Scientist: The target is a cytoplasmic protein from Bacteroidota, possibly one domain of it: MNHEILREIITTPMPYGKYKGTMIADLPLYYLEWFASQGFPKGKLGMLLATTFEIKTNGLQEIIDTLKKL

The starting binder is a nanobody: QVQLVESGGGLVQAGGSLRLSCAASGRTFSIILMGWYRQAPGKQRELVAAIEGDGTPLYGDFVKGRFTISRGNAKNTVYLQMNSLSVEDTAVYYCAALVLYDGDPSDPYVRIYFYWGQGTQVTVSS

Here is the predicted structure of the unmutated complex.
Amino acid sequence: MNHEILREIITTPMPYGKYKGTMIADLPLYYLEWFASQGFPKGKLGMLLATTFEIKTNGLQEIIDTLKKL
Amino acid sequence: QVQLVESGGGLVQAGGSLRLSCAASGRTFSIILMGWYRQAPGKQRELVAAIEGDGTPLYGDFVKGRFTISRGNAKNTVYLQMNSLSVEDTAVYYCAALVLYDGDPSDPYVRIYFYWGQGTQVTVSS
């Protein structure tokens, strides 16, 4: 269910690439921007990347920080 | 494509209460997160409260039990109950929503968008 997507960005490591092993919520904005320019892939990984990108581009980092305190 | 309609702001005396509401409407979408941010003049925008799709609430640090976010009977409506208001709570309160659109089989990409409401003024007089 899409209801858990925000928990998943803070608990799911990037499965490949320069930031393999880094939690998706911790990926730097420039890296997420690269994915946005190519198109986020279908499936769970794409949803997590796109969600994180949208949060960071709208200045909503406080949501991520708050979720990590729970 | 998603419209956020806010209501419930206004003028209230310190110690008083207000209830804000926001309804999201539009074509088929799923709510990832819906809630409220605020911005006072000369200050940074800050999280007030948000509620996840599963009903889990999140609160900004300053809230500390004074405000309660909830979902209405309509799935895409949220309420913010604000109690024990002080002049420091004076701000424009913005409804906000992070949504996922259902996939189009011909579209290879995920569609996630963020929307802001127009804001509603809350003014707390002493």

Where do they meet?

Colleague: Mostly along the target's helices. Numbering each chain sequentially, without an antibody scheme, binder Ile32 and Leu33 in CDR1 rest against target Leu6, and framework Tyr37 covers target Leu60 and Ile63. In CDR3, Ile112 sits on target Met47, Ala50, Thr51 and Glu54, and Phe114 on target Glu54, Asn58 and Leu60. Binder Glu52 and Asp61 form salt bridges with target Arg7 and Lys69, respectively. All structures and outcomes here are computed predictions, unverified by measurement.

Scientist: What does changing binder isoleucine 112 to tyrosine do?

Colleague: The modelled interaction gets weaker. Isoleucine fits against the target helix around Ala50 and Thr51, whereas the tyrosine variant cannot be placed reliably. The ring may be too bulky for that spot.

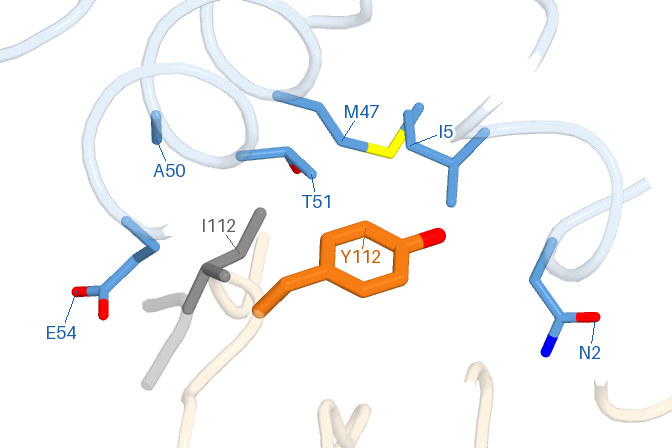
Isoleucine 112 to tyrosine, with the old side chain gray, the new one orange, and target Asn2, Ile5, Met47, Ala50, Thr51 and Glu54 blue. Throughout, dashed lines are the polar contacts of just the one model drawn; only those that persist from model to model count as bonds in the text.

Scientist: And leucine 98 to tyrosine, also in CDR3?

Colleague: That makes the modelled interaction much weaker. Leucine lies against target Glu54, and with tyrosine no dependable arrangement of the complex emerges. Crowding is again plausible, though only an inference.

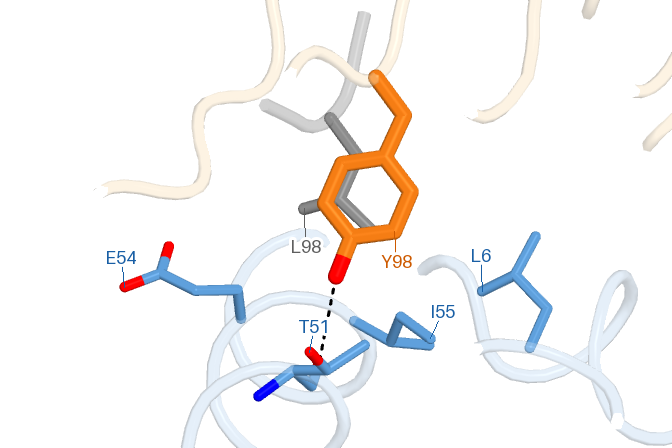
Leucine 98 to tyrosine, with target Leu6, Thr51, Glu54 and Ile55.

Scientist: What about leucine 100 to serine in the same loop?

Colleague: The predicted strength stays about the same. Leucine only grazes target Met47, and serine makes no lasting contact, so there seems little to lose. Binder Val110 also leaves target Gly46 without evident cost. The parent sequence stays.

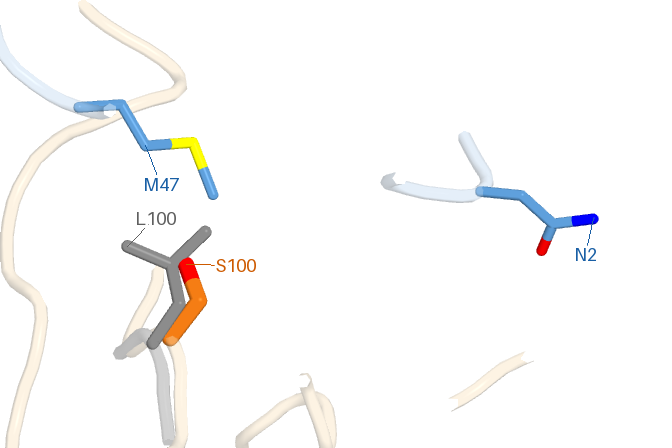
Leucine 100 to serine, with target Asn2 and Met47.

Scientist: How does the binder respond to tyrosine 113 to phenylalanine?

Colleague: With essentially no change in the modelled interaction. Either ring just brushes target Glu54, suggesting that the hydroxyl contributes little. The substitution is not kept.

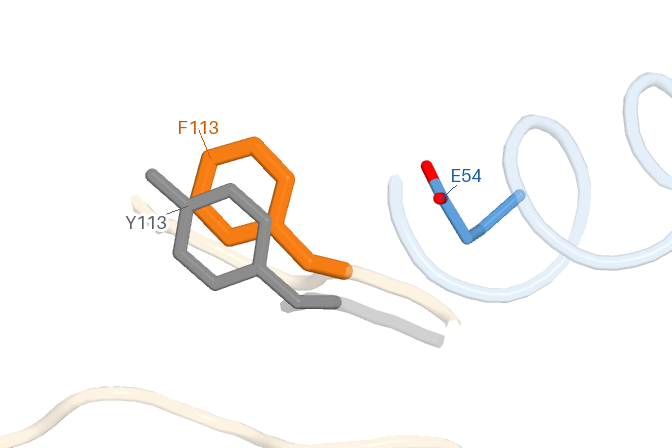
Tyrosine 113 to phenylalanine, with target Glu54.

Scientist: Back at binder position 100, what about leucine 100 to tyrosine?

Colleague: The modelled interaction gets stronger, and this becomes the parent sequence. Where leucine hardly reaches target Met47, tyrosine lies against Asn2, Ile5 and Met47. Binder Val110 loses its contact with target Gly46, and binder Phe114 its backbone hydrogen bond to target Glu54. The ring apparently outweighs those losses by covering surface that neither leucine nor serine can span.

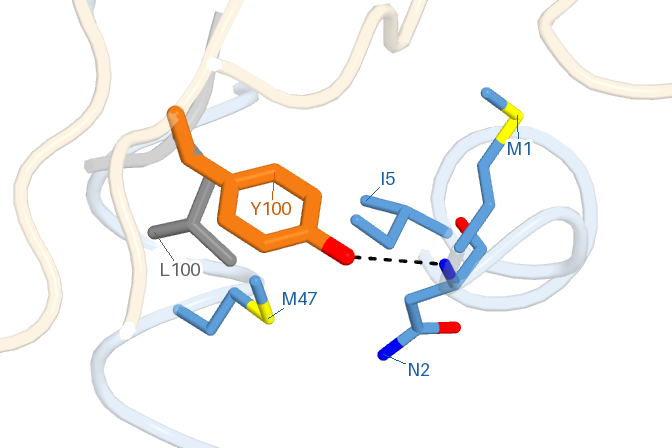
Leucine 100 to tyrosine, with target Met1, Asn2, Ile5 and Met47.

Scientist: Further along CDR3, what comes of tyrosine 109 to leucine?

Colleague: A weaker modelled interaction. In this parent sequence the tyrosine leans on target Lys42, while leucine finds no consistent partner. Binder Pro105 and Ser106 pick up contacts, but binder Tyr100 comes off target Met47 and binder Leu58 off target Thr66. The ring may help set how the loop lies.

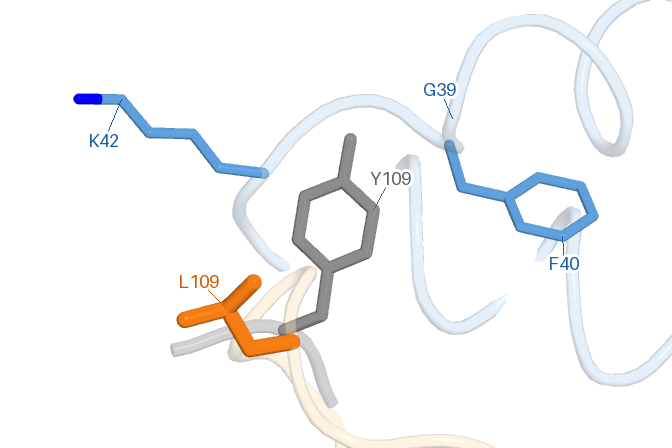
Tyrosine 109 to leucine, with target Gly39, Phe40 and Lys42.

Scientist: What happens with binder isoleucine 112 to valine?

Colleague: It strengthens the modelled interaction and is carried forward. Valine, one carbon smaller, retains the contacts with target Ala50, Thr51 and Glu54. Nearby, the backbone of binder Asp107 gains a hydrogen bond to target Lys42, and binder Val110 touches that lysine and bonds backbone to backbone with target Phe40. The smaller side chain probably lets the loop settle closer.

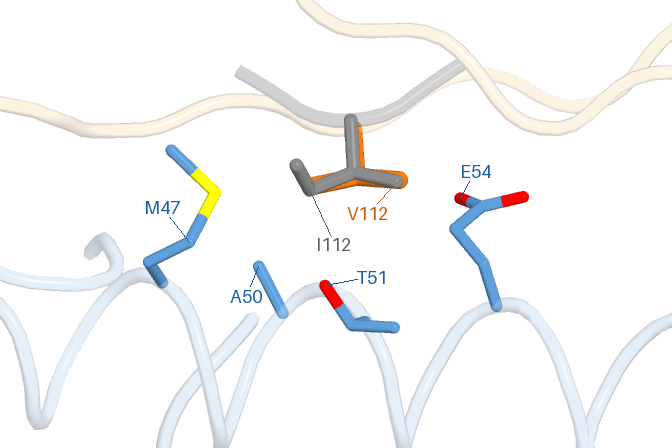
Isoleucine 112 to valine, with target Met47, Ala50, Thr51 and Glu54.

Scientist: Suppose a trial combines tyrosine 59 to serine in CDR2 with valine 112 to glutamine in CDR3.

Colleague: The modelled interaction becomes far weaker. Tyr59 only skims target Thr66, while Val112 is seated on the helix at target Ala50, Thr51 and Glu54. With both replaced, the binder has no trustworthy placement. A longer, polar glutamine may suit that snug site poorly, but the two effects cannot be separated.

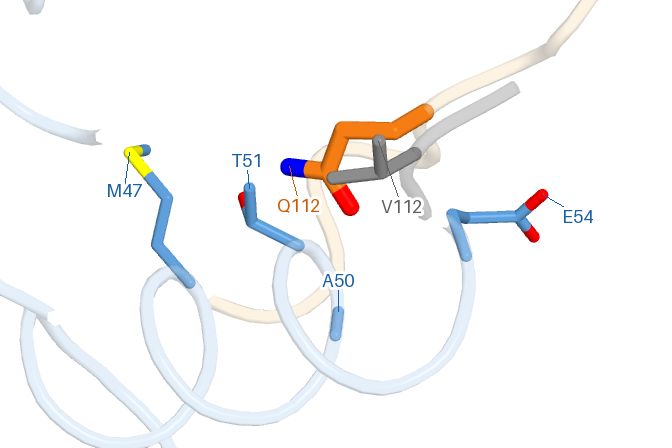
Valine 112 to glutamine, with target Met47, Ala50, Thr51 and Glu54.

Scientist: And glycine 53 to serine in CDR2?

Colleague: The modelled interaction holds level, so glycine stays. It has no regular target contact, and serine only just reaches target Asn2 and His3. Binder Phe114 regains its packing and backbone hydrogen bond with target Glu54 while binder Ile32 loses target Thr51, with no clear net benefit.

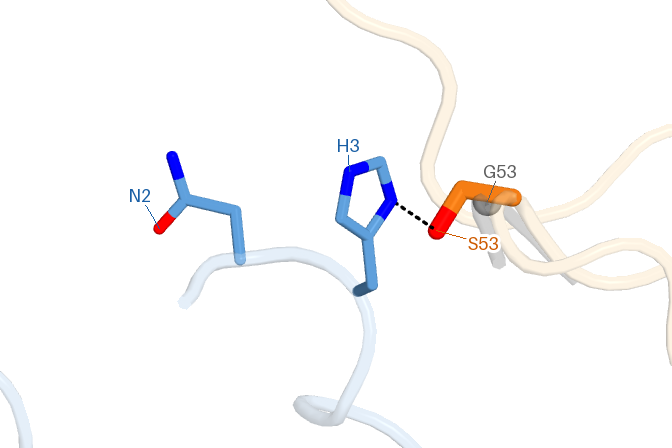
Glycine 53 to serine, with target Asn2 and His3.

Scientist: What about glutamate 52 to threonine in CDR2, together with aspartate 104 to proline in CDR3?

Colleague: The pair gives a stronger modelled interaction and enters the parent sequence. Threonine gives up the salt bridge to target Arg7 but still rests on Leu6. Proline preserves position 104's backbone hydrogen bond to target Lys42. Binder Asp54 gains a bond between its backbone and that of target His3, and binder Phe114 recovers its packing and hydrogen bond at target Glu54. Proline might stiffen CDR3, and threonine might let CDR2 approach, but neither can be credited alone.

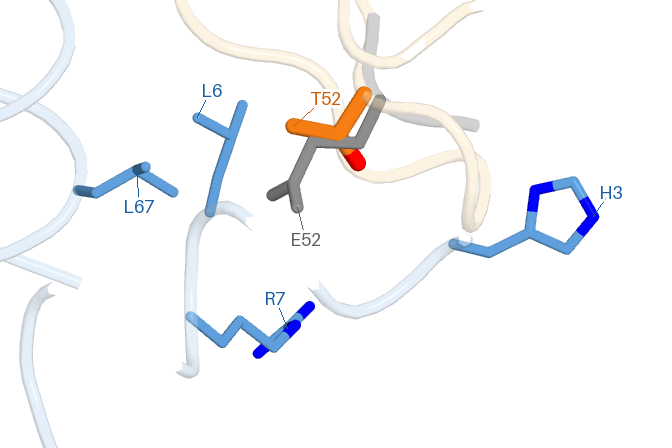
Glutamate 52 to threonine, with target His3, Leu6, Arg7 and Leu67.

Scientist: Next to that proline, what does glycine 103 to serine do?

Colleague: It makes no real difference to the predicted strength and is left out. Both residues barely meet target Lys42. Binder Phe114 loses its contacts with target Glu54 again, which suggests that those alone do not decide the outcome.

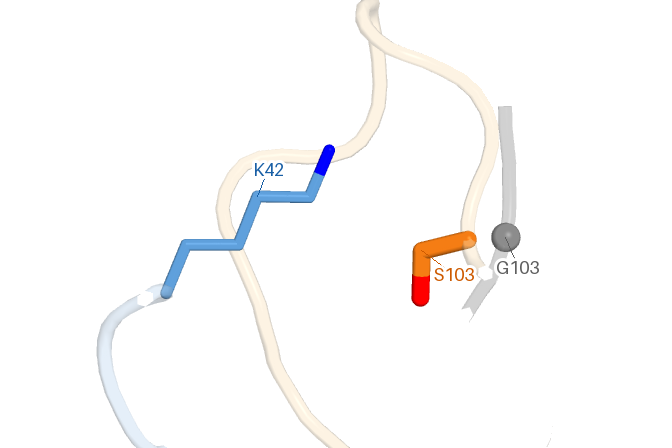
Glycine 103 to serine, with target Lys42.

Scientist: How does binder glycine 53 to tyrosine fare?

Colleague: The modelled interaction is about as strong as before. Glycine now makes a backbone hydrogen bond to target His3. Tyrosine instead lies against that histidine, and binder Asp54 loses its own bond and packing there. This looks like an even trade, and the parent sequence keeps glycine.

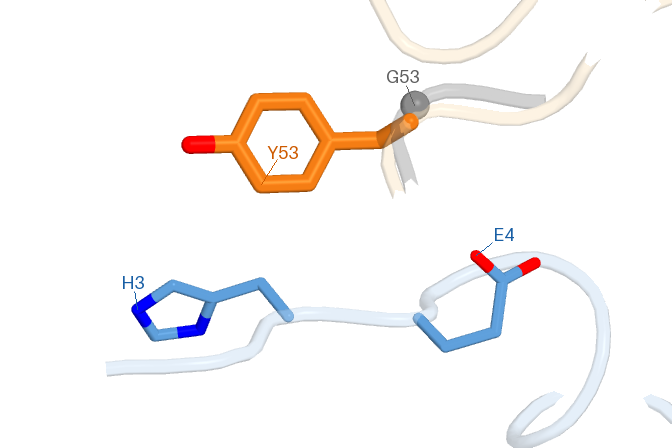
Glycine 53 to tyrosine, with target His3 and Glu4.

Scientist: And aspartate 107 to tryptophan in CDR3?

Colleague: The modelled interaction weakens. Aspartate's backbone hydrogen bond to target Lys42 gives way to a glancing touch. Binder Pro104 and Pro108 also lose their bonds to that lysine, and binder Val110 its bond to target Phe40. Because these all use the binder's backbone, aspartate probably matters by supporting the loop's shape.

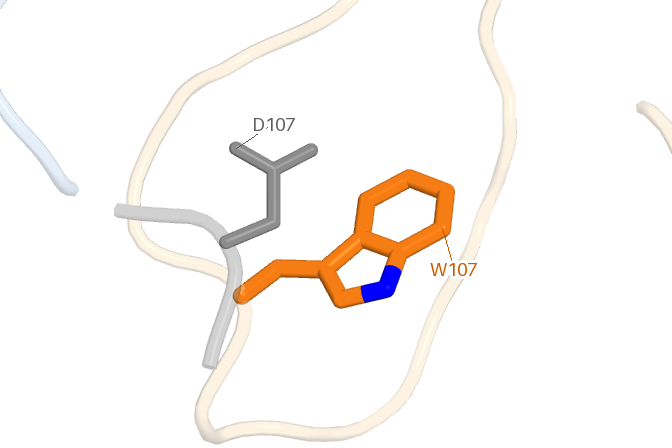
Aspartate 107 to tryptophan, with no target residue near enough to be drawn.

Scientist: What follows from proline 108 to glutamate plus valine 112 to phenylalanine in that loop?

Colleague: A much weaker modelled interaction. In the parent sequence, Pro108 bonds backbone to backbone with target Lys42 and Val112 fits against the target helix; the variant yields no reliable complex. An oversized ring would agree with the tyrosine result at 112, though losing proline's rigidity could also contribute.

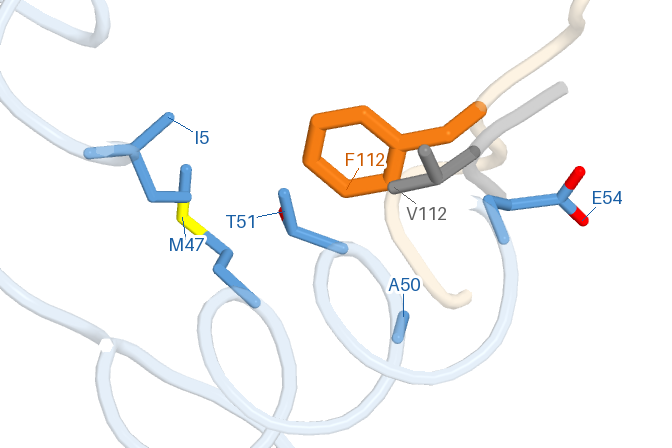
Valine 112 to phenylalanine, with target Ile5, Met47, Ala50, Thr51 and Glu54.

Scientist: Take proline 57 to leucine in CDR2 with tyrosine 113 to lysine in CDR3.

Colleague: Together they make the modelled interaction stronger, and both are kept. Leucine brushes target Leu70 where proline has no stable contact, and lysine, like tyrosine, only grazes target Glu54. Binder Asp102 gains a backbone hydrogen bond to target Lys42, while binder Val110 loses target Gly46. Added positive charge near a glutamate could help, but no salt bridge appears, and these contacts do not clearly explain the gain.

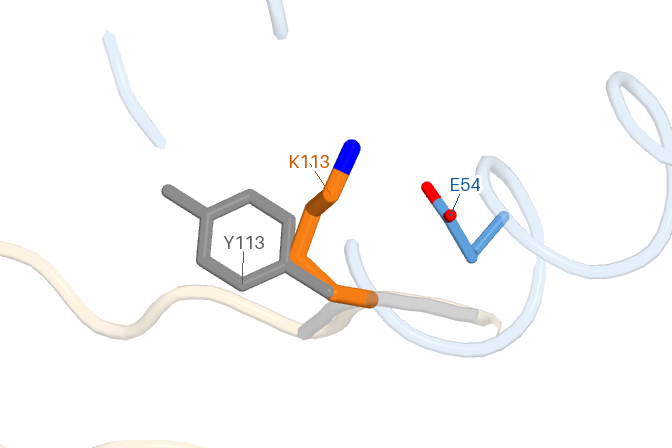
Tyrosine 113 to lysine, with target Glu54.

Scientist: What about aspartate 107 to serine and tyrosine 109 to threonine, both in CDR3?

Colleague: This trial leaves the modelled interaction weaker. Serine loses aspartate's backbone bond to target Lys42, and threonine keeps tyrosine's contact with target Phe40 but not Gly39. Binder Asp102, Pro104 and Pro108 lose their bonds to the lysine too, although binder Trp116 gains contact with target Leu60. Either substitution could be unsettling the loop, given the earlier results at both positions.

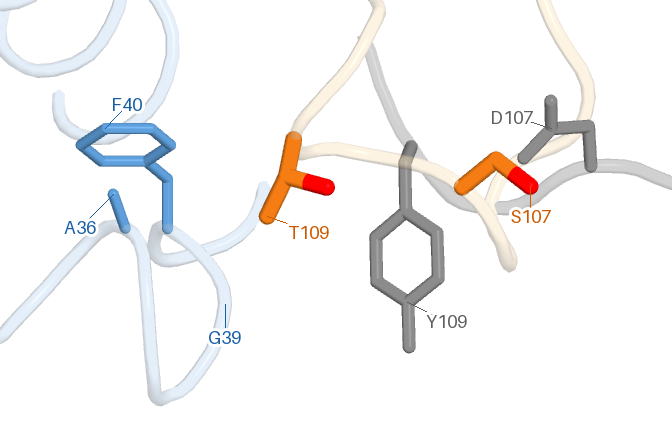
Tyrosine 109 to threonine and aspartate 107 to serine, with the old binder laid onto the new pose, beside target Ala36, Gly39 and Phe40.

Scientist: And binder phenylalanine 114 to lysine?

Colleague: The modelled interaction gets far weaker. Phenylalanine spans target Glu54, Asn58 and Leu60, whereas lysine touches only Asn58, forming a hydrogen bond. The binder shifts: its Leu33 moves from target Leu6 and Ile63 to Leu60, and its Tyr37 trades target Leu60 for a bond to the Asn58 backbone. New polar contacts seem a poor replacement for a ring beside this hydrophobic patch.

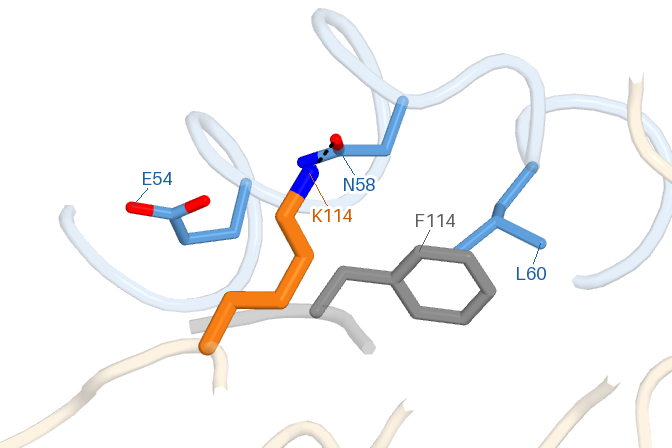
Phenylalanine 114 to lysine, with target Glu54, Asn58 and Leu60.

Scientist: Which design comes out best overall?

Colleague: The one combining glutamate 52 to threonine, proline 57 to leucine, leucine 100 to tyrosine, aspartate 104 to proline, isoleucine 112 to valine and tyrosine 113 to lysine. Its modelled interaction is far stronger than the starting design's, and its interface is predicted with confidence.

Its sequence is: QVQLVESGGGLVQAGGSLRLSCAASGRTFSIILMGWYRQAPGKQRELVAAITGDGTLLYGDFVKGRFTISRGNAKNTVYLQMNSLSVEDTAVYYCAALVYYDGPPSDPYVRVKFYWGQGTQVTVSS

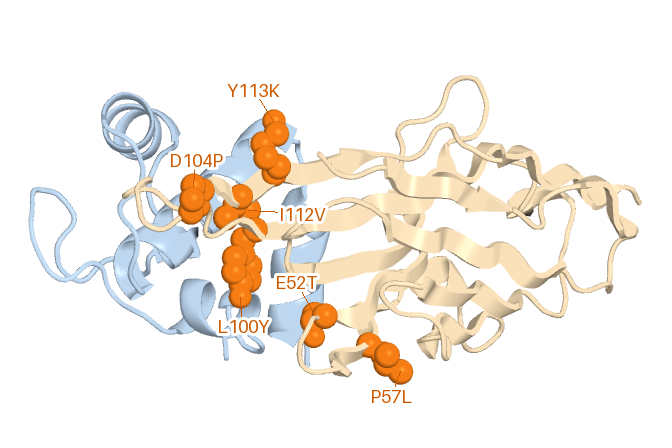
The whole final complex, with the target pale blue, the binder pale orange and side chains that differ from the start as orange spheres.

Scientist: So what does this target want from a binder?

Colleague: The predictions favor hydrophobic cover over target Ile5, Leu6, Leu60 and Ile63, supplied by binder Ile32, Leu33, Tyr37 and Phe114. They favor tyrosine at binder position 100, reaching target Asn2, Ile5 and Met47, but compact aliphatic side chains against the helix around target Glu54: leucine at 98 and valine at 112.

They also favor a CDR3 backbone shaped to hydrogen-bond with target Phe40 and Lys42, with binder Asp107 and Tyr109 retained. Binder Thr52 with Pro104, and Leu57 with Lys113, are supported only as pairs, while the substitutions at binder positions 53 and 103 make little difference.

On the binder, the predictions argue against tyrosine at 98, rings and possibly glutamine at 112, lysine at 114, and substitutions that cost CDR3 its backbone bonds to target Lys42.